# A nanobody against a mycobacterial ester cyclase

The starting design was a nanobody that met an ester cyclase from Mycobacteriaceae with all three of its CDR loops. The structures and binding effects described here come from computation, not from measurement.

Target sequence: MASTRAELEDLYRRYLNACNDHDIDRMSTFYSGAIRVNDSPMPPGAVAEQFAPIFAAFPDWRWEVRGLAIDGDLISLRFEVGGTHLGTFAGVPGTNRRVSIPEFTIYRVEDQLFADVWDLSDMTSLLAQISH

Starting nanobody: QVQLVESVGGLVQPGDSLRLSCAASGPSRYIGARAWFRQVPGKEREFVSHIFFRNFTVYADSVEGRFTISRDSAKRTVYLQMNTLAPEDTAAYYCAAEIVDPDKYDPDSAEISWGQGTLVTVSS

The predicted pose of the binder on its target:
Amino acid sequence: MASTRAELEDLYRRYLNACNDHDIDRMSTFYSGAIRVNDSPMPPGAVAEQFAPIFAAFPDWRWEVRGLAIDGDLISLRFEVGGTHLGTFAGVPGTNRRVSIPEFTIYRVEDQLFADVWDLSDMTSLLAQISH
Amino acid sequence: QVQLVESVGGLVQPGDSLRLSCAASGPSRYIGARAWFRQVPGKEREFVSHIFFRNFTVYADSVEGRFTISRDSAKRTVYLQMNTLAPEDTAAYYCAAEIVDPDKYDPDSAEISWGQGTLVTVSS
């Protein structure tokens, strides 16, 4: 059964709360068992666990929504994401620098679960902000 | 303790290709960035490539366009595809993994697991 716009908005709000709580177990409950991330199949637990190194290095990492659009079964997000670089990330020990980058994500929803995630984060900028 | 096991390297000719793999085993919680480094005898270990997050990749200038890092998360394995090998690529290649614990932050120490190294020799 297709989800209404209001149902998709509620689904996403609950998911974003899990993300901003850094609750990897709760995040994983939103993913379909057949989820694909950037067109690659991935187990739901592994999808959520991709964020563990970010949460470890940036304990205050936070997604701030800058735009949201819903069309059919697609939820499109434009974020500003960031935090304070306190732990090692991608080989760079904590610098105490504040970082902020854009992130764009499109979710395809099926049966109230994310079946596809297409994500682009500006990791080049992130690395530049913590390197000198 | 996470253990990294690299594939056997080899002796190859200039222009050849070689693929290295690095499987992670042992008790583990979260593995962050996965990387390859190399060391020519008498020189310092140098960065080759790493992969992290949602397959974001970074390469040293000397290998970009010739080497490709990839991973299979289900097998906990990373790969380094080395194409168009030149004598300057002769080195011991080491894989590395960041070991992260989101419940235990420590800004002064990174837990890095290293492989034992594997020799790649490109004939001149």

Numbering runs sequentially along each chain, without an antibody scheme. In the binder's CDR2, F52, F53 and F56 lay against a largely hydrophobic target surface including F51, I54, F89 and M123, while R54 formed a salt bridge with target D119. CDR3 followed the target loop from L86 to G91, and CDR1 rested on the helix carrying target E49 and A52. Each round changed the binder in the working design, the best one up to that point.

## Round 1: F56Y + P107A

F56 in CDR2 rested on target M123 and T124, while P107 in CDR3 grazed target L86 and G94. With F56Y + P107A, predicted binding stayed about level, and the pair was not kept. Y56 hydrogen-bonded to the backbone of target S121, but binder E98 and Y105 lost bonds to the backbone of target A90 and L86. Gain and loss may have cancelled.

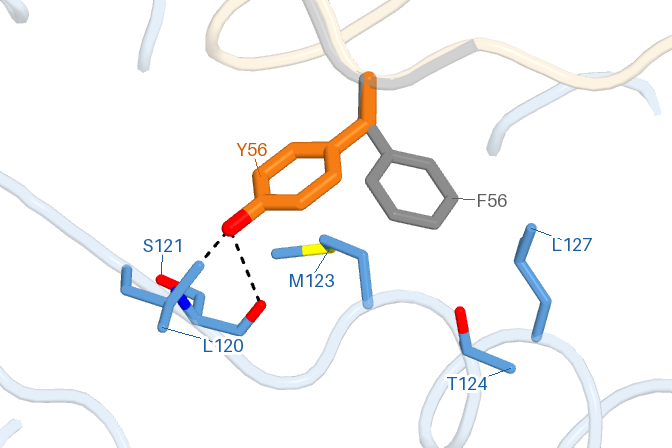
F56Y, with the old side chain gray, the new one orange, and target residues including S121, M123 and T124 blue. The close-ups each come from a single predicted structure, whose polar contacts are dashed; the text counts only contacts that most of the models share.

## Round 2: Y30F + R54M

Y30 in CDR1 lay on target E49 and A52. R54 touched target V37 and F51, hydrogen-bonded to Q50 and paired with D119. Versus the working design, Y30F + R54M was predicted to bind worse and was dropped. F30 retained only target A52, and M54 only target D119. Methionine cannot balance a carboxylate's charge, a plausible cost, though F30 may have contributed.

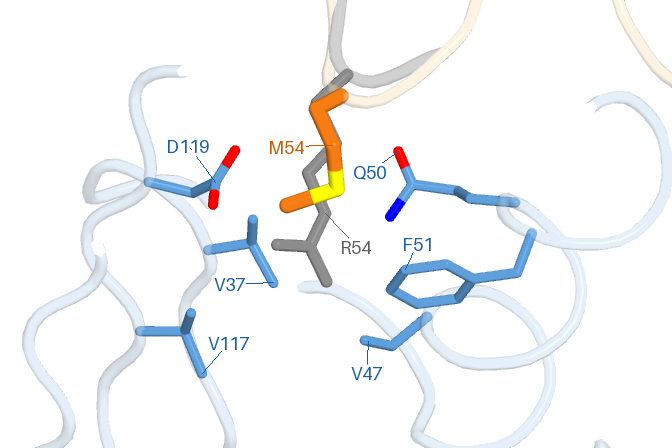
R54M beside target V37, Q50, F51 and D119.

## Round 3: F56M + V58W

F56 covered target M123 and T124, and its CDR2 neighbor V58 only brushed target L127. It seemed from the prediction that this variant bound far less strongly, so it was set aside. No reliable pose emerged, leaving no contacts to distinguish the loss of one ring from the addition of another.

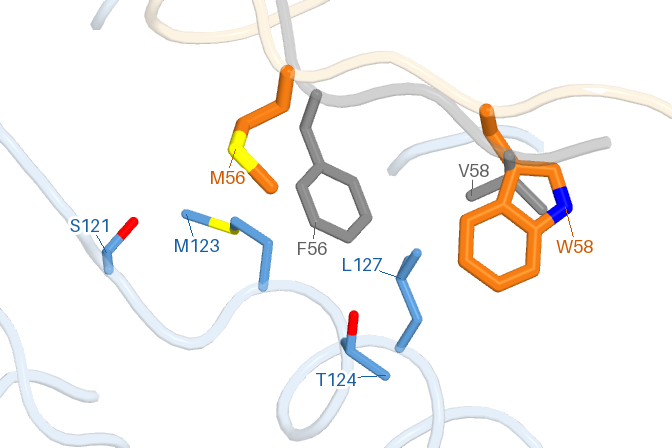
F56M + V58W near target M123, T124 and L127.

## Round 4: V100M + P107W

In CDR3, V100 sat against target P53, and P107 lay at the edge of target L86 and G94. Predicted binding fell sharply, and the pair was discarded. The binder could not be placed with confidence. Both replacements were larger, so crowding was a possible cause.

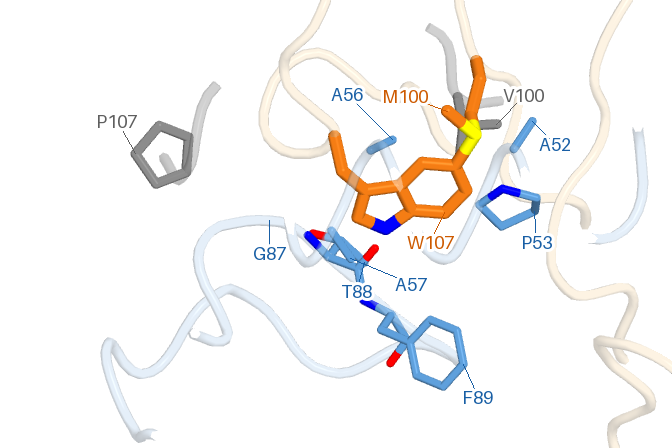
V100M + P107W laid onto the earlier design's pose, near target P53, A56 and T88.

## Round 5: F56W + V100I

These changes enlarged the ring over target M123 and T124 and the branched side chain against target P53. Against the working design, the variant was predicted to bind far worse and was not adopted. Its pose was uncertain. One of the sites may have lacked spare room, but which one remained unknown.

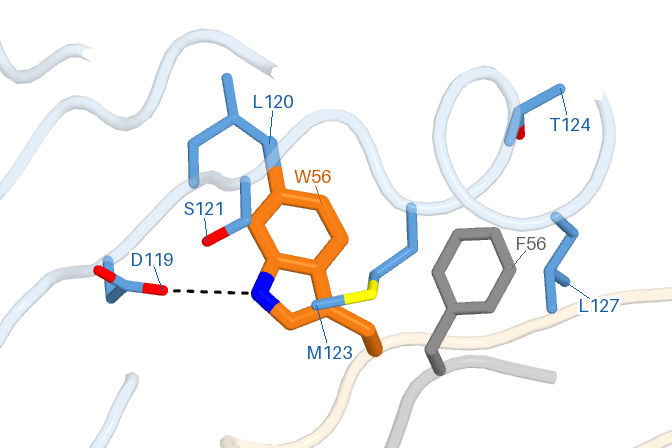
F56W beside target S121, M123, T124 and L127.

## Round 6: F53Y + P102A

F53 in CDR2 nestled among target Q50, F51, I54 and M123, whereas P102 in CDR3 skimmed target A52 and A56. The variant appeared to bind less strongly in the model and was dropped. Y53 reached target F89 but left Q50, and binder R54 lost target V37 and its hydrogen bond to Q50. A hydroxyl in this greasy pocket may have displaced the loop, although removing the proline could also have mattered.

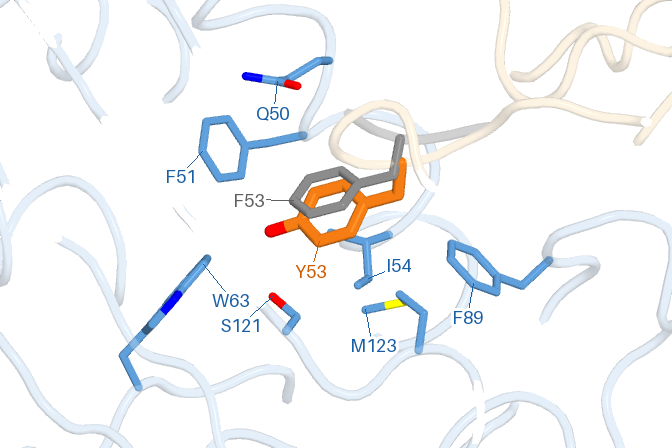
F53Y among target Q50, F51, I54, F89 and M123.

## Round 7: R54H + P102L

R54 linked target Q50 and D119, while P102 had only a slight hold on target A52 and A56. Computed binding dropped steeply, and the working design stood. There was no dependable pose to inspect. Histidine is shorter than arginine and usually uncharged, so it probably could not replace the salt bridge; the part played by P102L was unresolved.

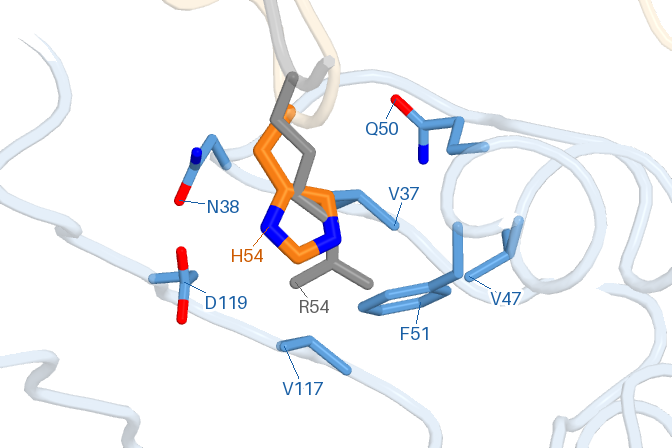
R54H near target V37, Q50, F51 and D119.

## Round 8: Y30N + Y105R

Y30 lay on target E49 and A52. Y105 in CDR3 touched target L86 and G87 and hydrogen-bonded to the L86 backbone. Compared with the working design, the variant was predicted to bind about equally well and was not kept. Neither new residue held a steady contact, though binder S28 gained a hydrogen bond to target E49. Apparently neither tyrosine was indispensable.

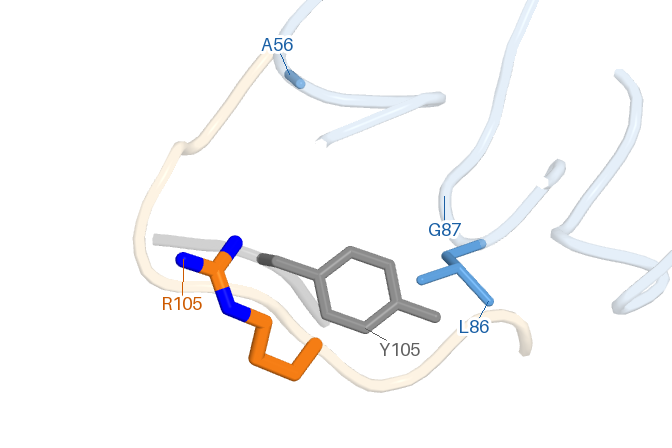
Y105R near target A56, L86 and G87.

## Round 9: A33F + A110I

A33 in CDR1 just reached target A90, and A110 in CDR3 rested on target T88. The modelled variant seemed to bind about as strongly as the working design, which stayed in place. F33 met target A90 and G91, and I110 spread across target A56, A57, G87 and T88. However, binder F52 and E98 lost their packing against A90, so the new ring may have displaced useful contacts.

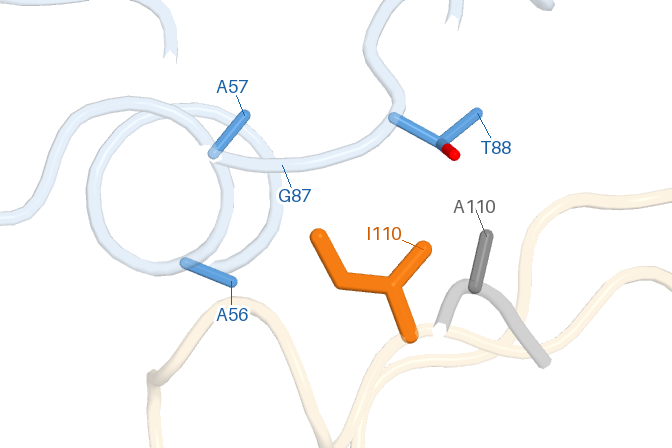
A110I near target A56, A57, G87 and T88, with the old binder laid onto the new pose.

## Round 10: F56Y + E98Y

F56 lay on target M123 and T124, and E98 in CDR3 hydrogen-bonded to the backbone of target A90 and G91. Predicted binding went down a long way, and the pair was abandoned. No trustworthy pose was found. Since F56Y had been tolerated in round 1, E98Y was the likelier cause: a bulky phenol poorly mimics a carboxylate accepting bonds from a backbone.

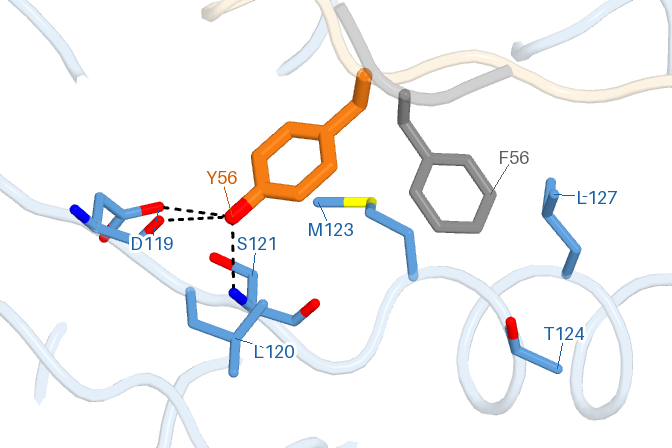
F56Y near target S121, M123, T124 and L127.

## Round 11: F52L + V58Q

F52 pressed against target F89, A90, M123 and L127, while V58 grazed L127. Versus the working design, F52L + V58Q was predicted to bind better, and it became the new working design. L52 kept target A90 and L127, and Q58 remained peripheral. Binder F56 gained target L127, V100 gained A52, and Y30 gained I24, though some other contacts lapsed. The smaller leucine may have let the loops settle, but neither change was tested alone.

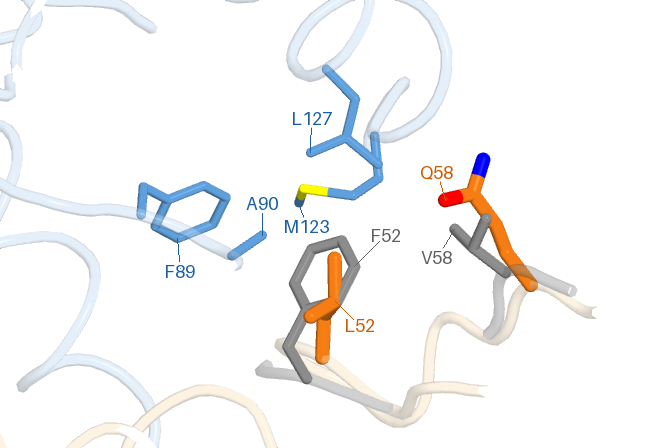
F52L + V58Q beside target F89, A90, M123 and L127.

## Round 12: Y30F + I31G

Y30 now touched target I24, E49 and A52, and its CDR1 neighbor I31 brushed target P53. The prediction suggested weaker binding, so the pair was left behind. F30 scarcely reached target E49, and binder A110 lost its packing on target T88. Glycine may have loosened CDR1, although Y30F had also featured in the setback of round 2.

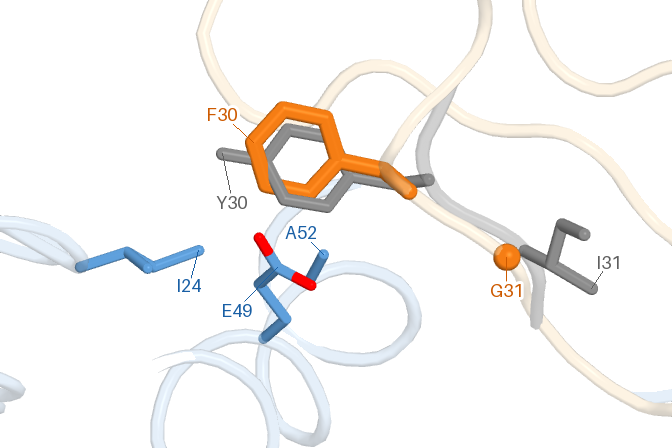
Y30F + I31G near target I24, E49 and A52.

## Round 13: L52D + Y105W

L52 sat against target A90 and L127, and Y105 now rested on target P59 and L86. Expected binding fell heavily, and the variant, which had no credible pose, was dropped. Burying aspartate against nonpolar residues is costly, making L52D a reasonable suspect, though the bulk of tryptophan could not be excluded.

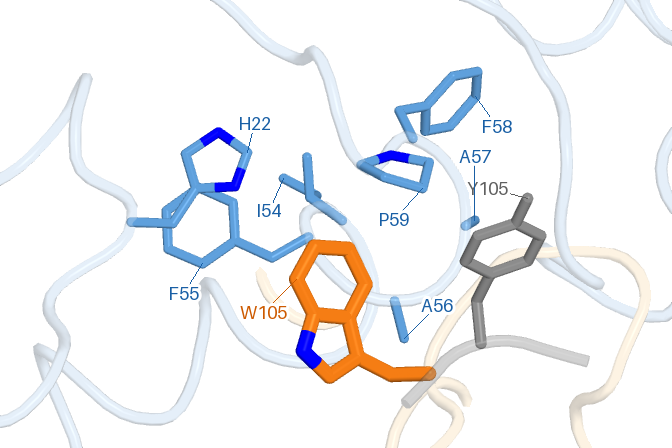
Y105W laid onto the earlier design's pose, near target A56, A57 and P59.

## Round 14: H50Q + R54L

H50 in CDR2 lightly touched target A90 and L127, while R54 engaged target V37, Q50 and D119. Relative to the working design, the variant was predicted to bind far worse and was discarded. Q50 of the binder remained marginal. L54 touched target Q50 and bonded to it through its own backbone, but the salt bridge was gone. Every replacement of R54 had accompanied a predicted loss, suggesting that its charge and reach mattered.

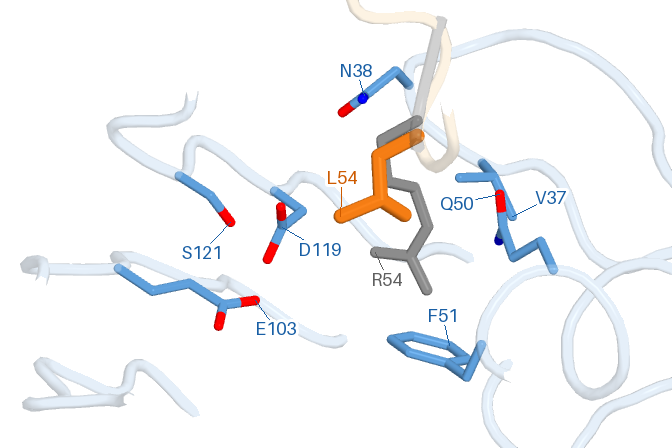
R54L beside target V37, Q50, F51 and D119.

## Round 15: Y30G + A33D

Y30 covered target I24, E49 and A52, and A33 lay just within reach of target A90. The computed variant seemed to bind less strongly and was not retained. G30 made a backbone hydrogen bond to target E49, and D33 touched target P53. Binder E98 lost its hold on target A90, perhaps repelled by the new aspartate, and L52 lost target L127.

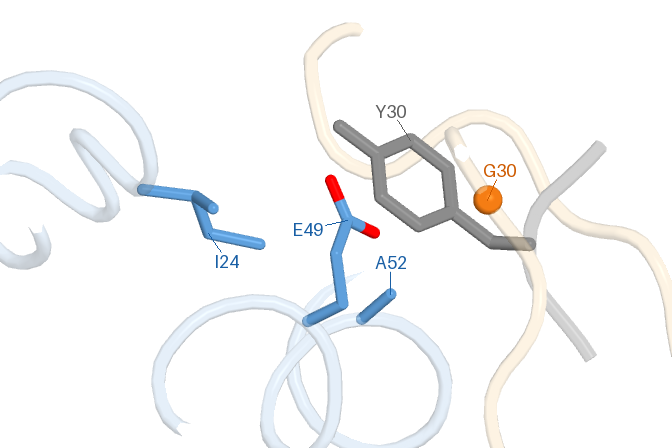
Y30G near target I24, E49 and A52.

## Round 16: I99S + A110V

In CDR3, I99 had no lasting target contact, while A110 touched target T88 and hydrogen-bonded to it through the backbone. Predicted binding went up, and the pair entered the working design. S99 still made no steady contact, but V110 spanned target A56 and T88. Binder E98 gained target F89, and Y105 moved to target I24 and A52. Valine probably filled space between the target's helix and loop, although serine could have helped by reshaping CDR3.

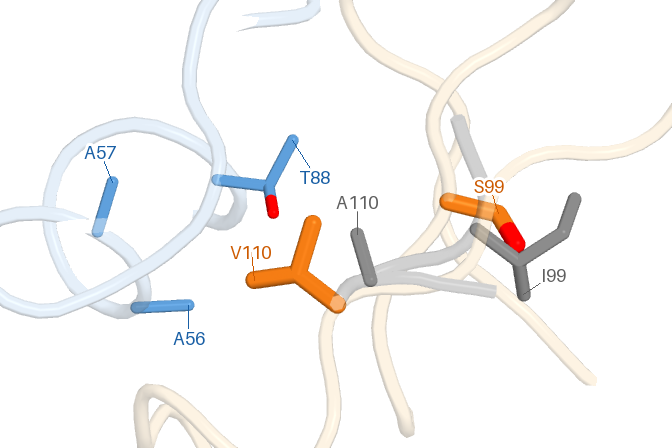
I99S + A110V with target A56, A57 and T88.

## Round 17: Y30L + V110I

Y30 rested on target E49 and A52, and V110 on target A56 and T88. Versus the working design, Y30L + V110I was predicted to bind better and was carried forward. L30 kept only target E49, while I110 added target A57 and G87. The wider packing offered a plausible explanation, but isoleucine had brought no net predicted gain alongside A33F in round 9, so context or L30 may have counted too.

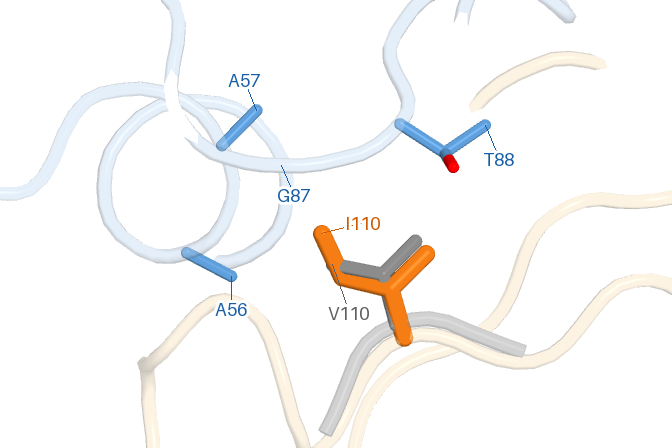
V110I among target A56, A57, G87 and T88.

## The final design

The best design overall came from round 17 and differed from the start by Y30L + F52L + V58Q + I99S + A110I. It was predicted to bind far better than the starting nanobody, with a confidently modelled interface.

Final nanobody: QVQLVESVGGLVQPGDSLRLSCAASGPSRLIGARAWFRQVPGKEREFVSHILFRNFTQYADSVEGRFTISRDSAKRTVYLQMNTLAPEDTAAYYCAAESVDPDKYDPDSIEISWGQGTLVTVSS

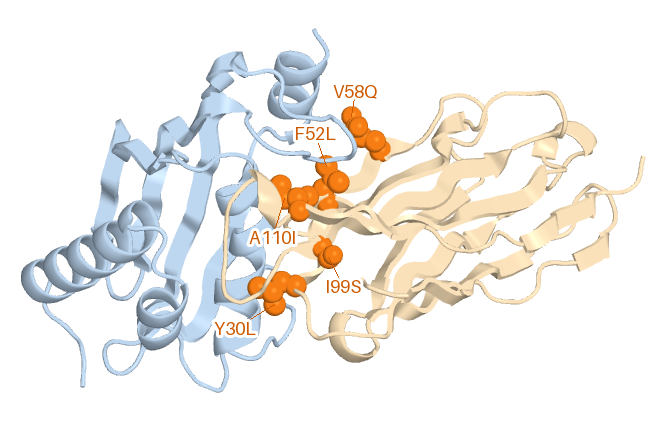
The final complex, with the target pale blue, the binder pale orange, and side chains that differ from the start as orange spheres.

## What this target wants from a binder

The predictions favored a hydrophobic CDR2 with a polar anchor. Binder F53 sat against target F51, I54 and M123, L52 against A90, M123 and L127, and F56 against M123, T124 and L127. Arginine at binder position 54 supplied the reach and charge for target Q50 and D119.

In CDR3, they favored glutamate at 98 for the backbone of target A90 and G91, and a branched hydrophobic residue at 110 between target A56 and T88. Binder V100, Y105 and P107 provided further packing. Positions 30 and 105 looked less essential, and leucine served at 30.

The predictions argued against replacing binder R54 or E98, putting aspartate at 33 or 52, introducing glycine at 30 or 31, and placing tryptophan at 56, 58, 105 or 107. Because every change came with a partner, these preferences remain inferences.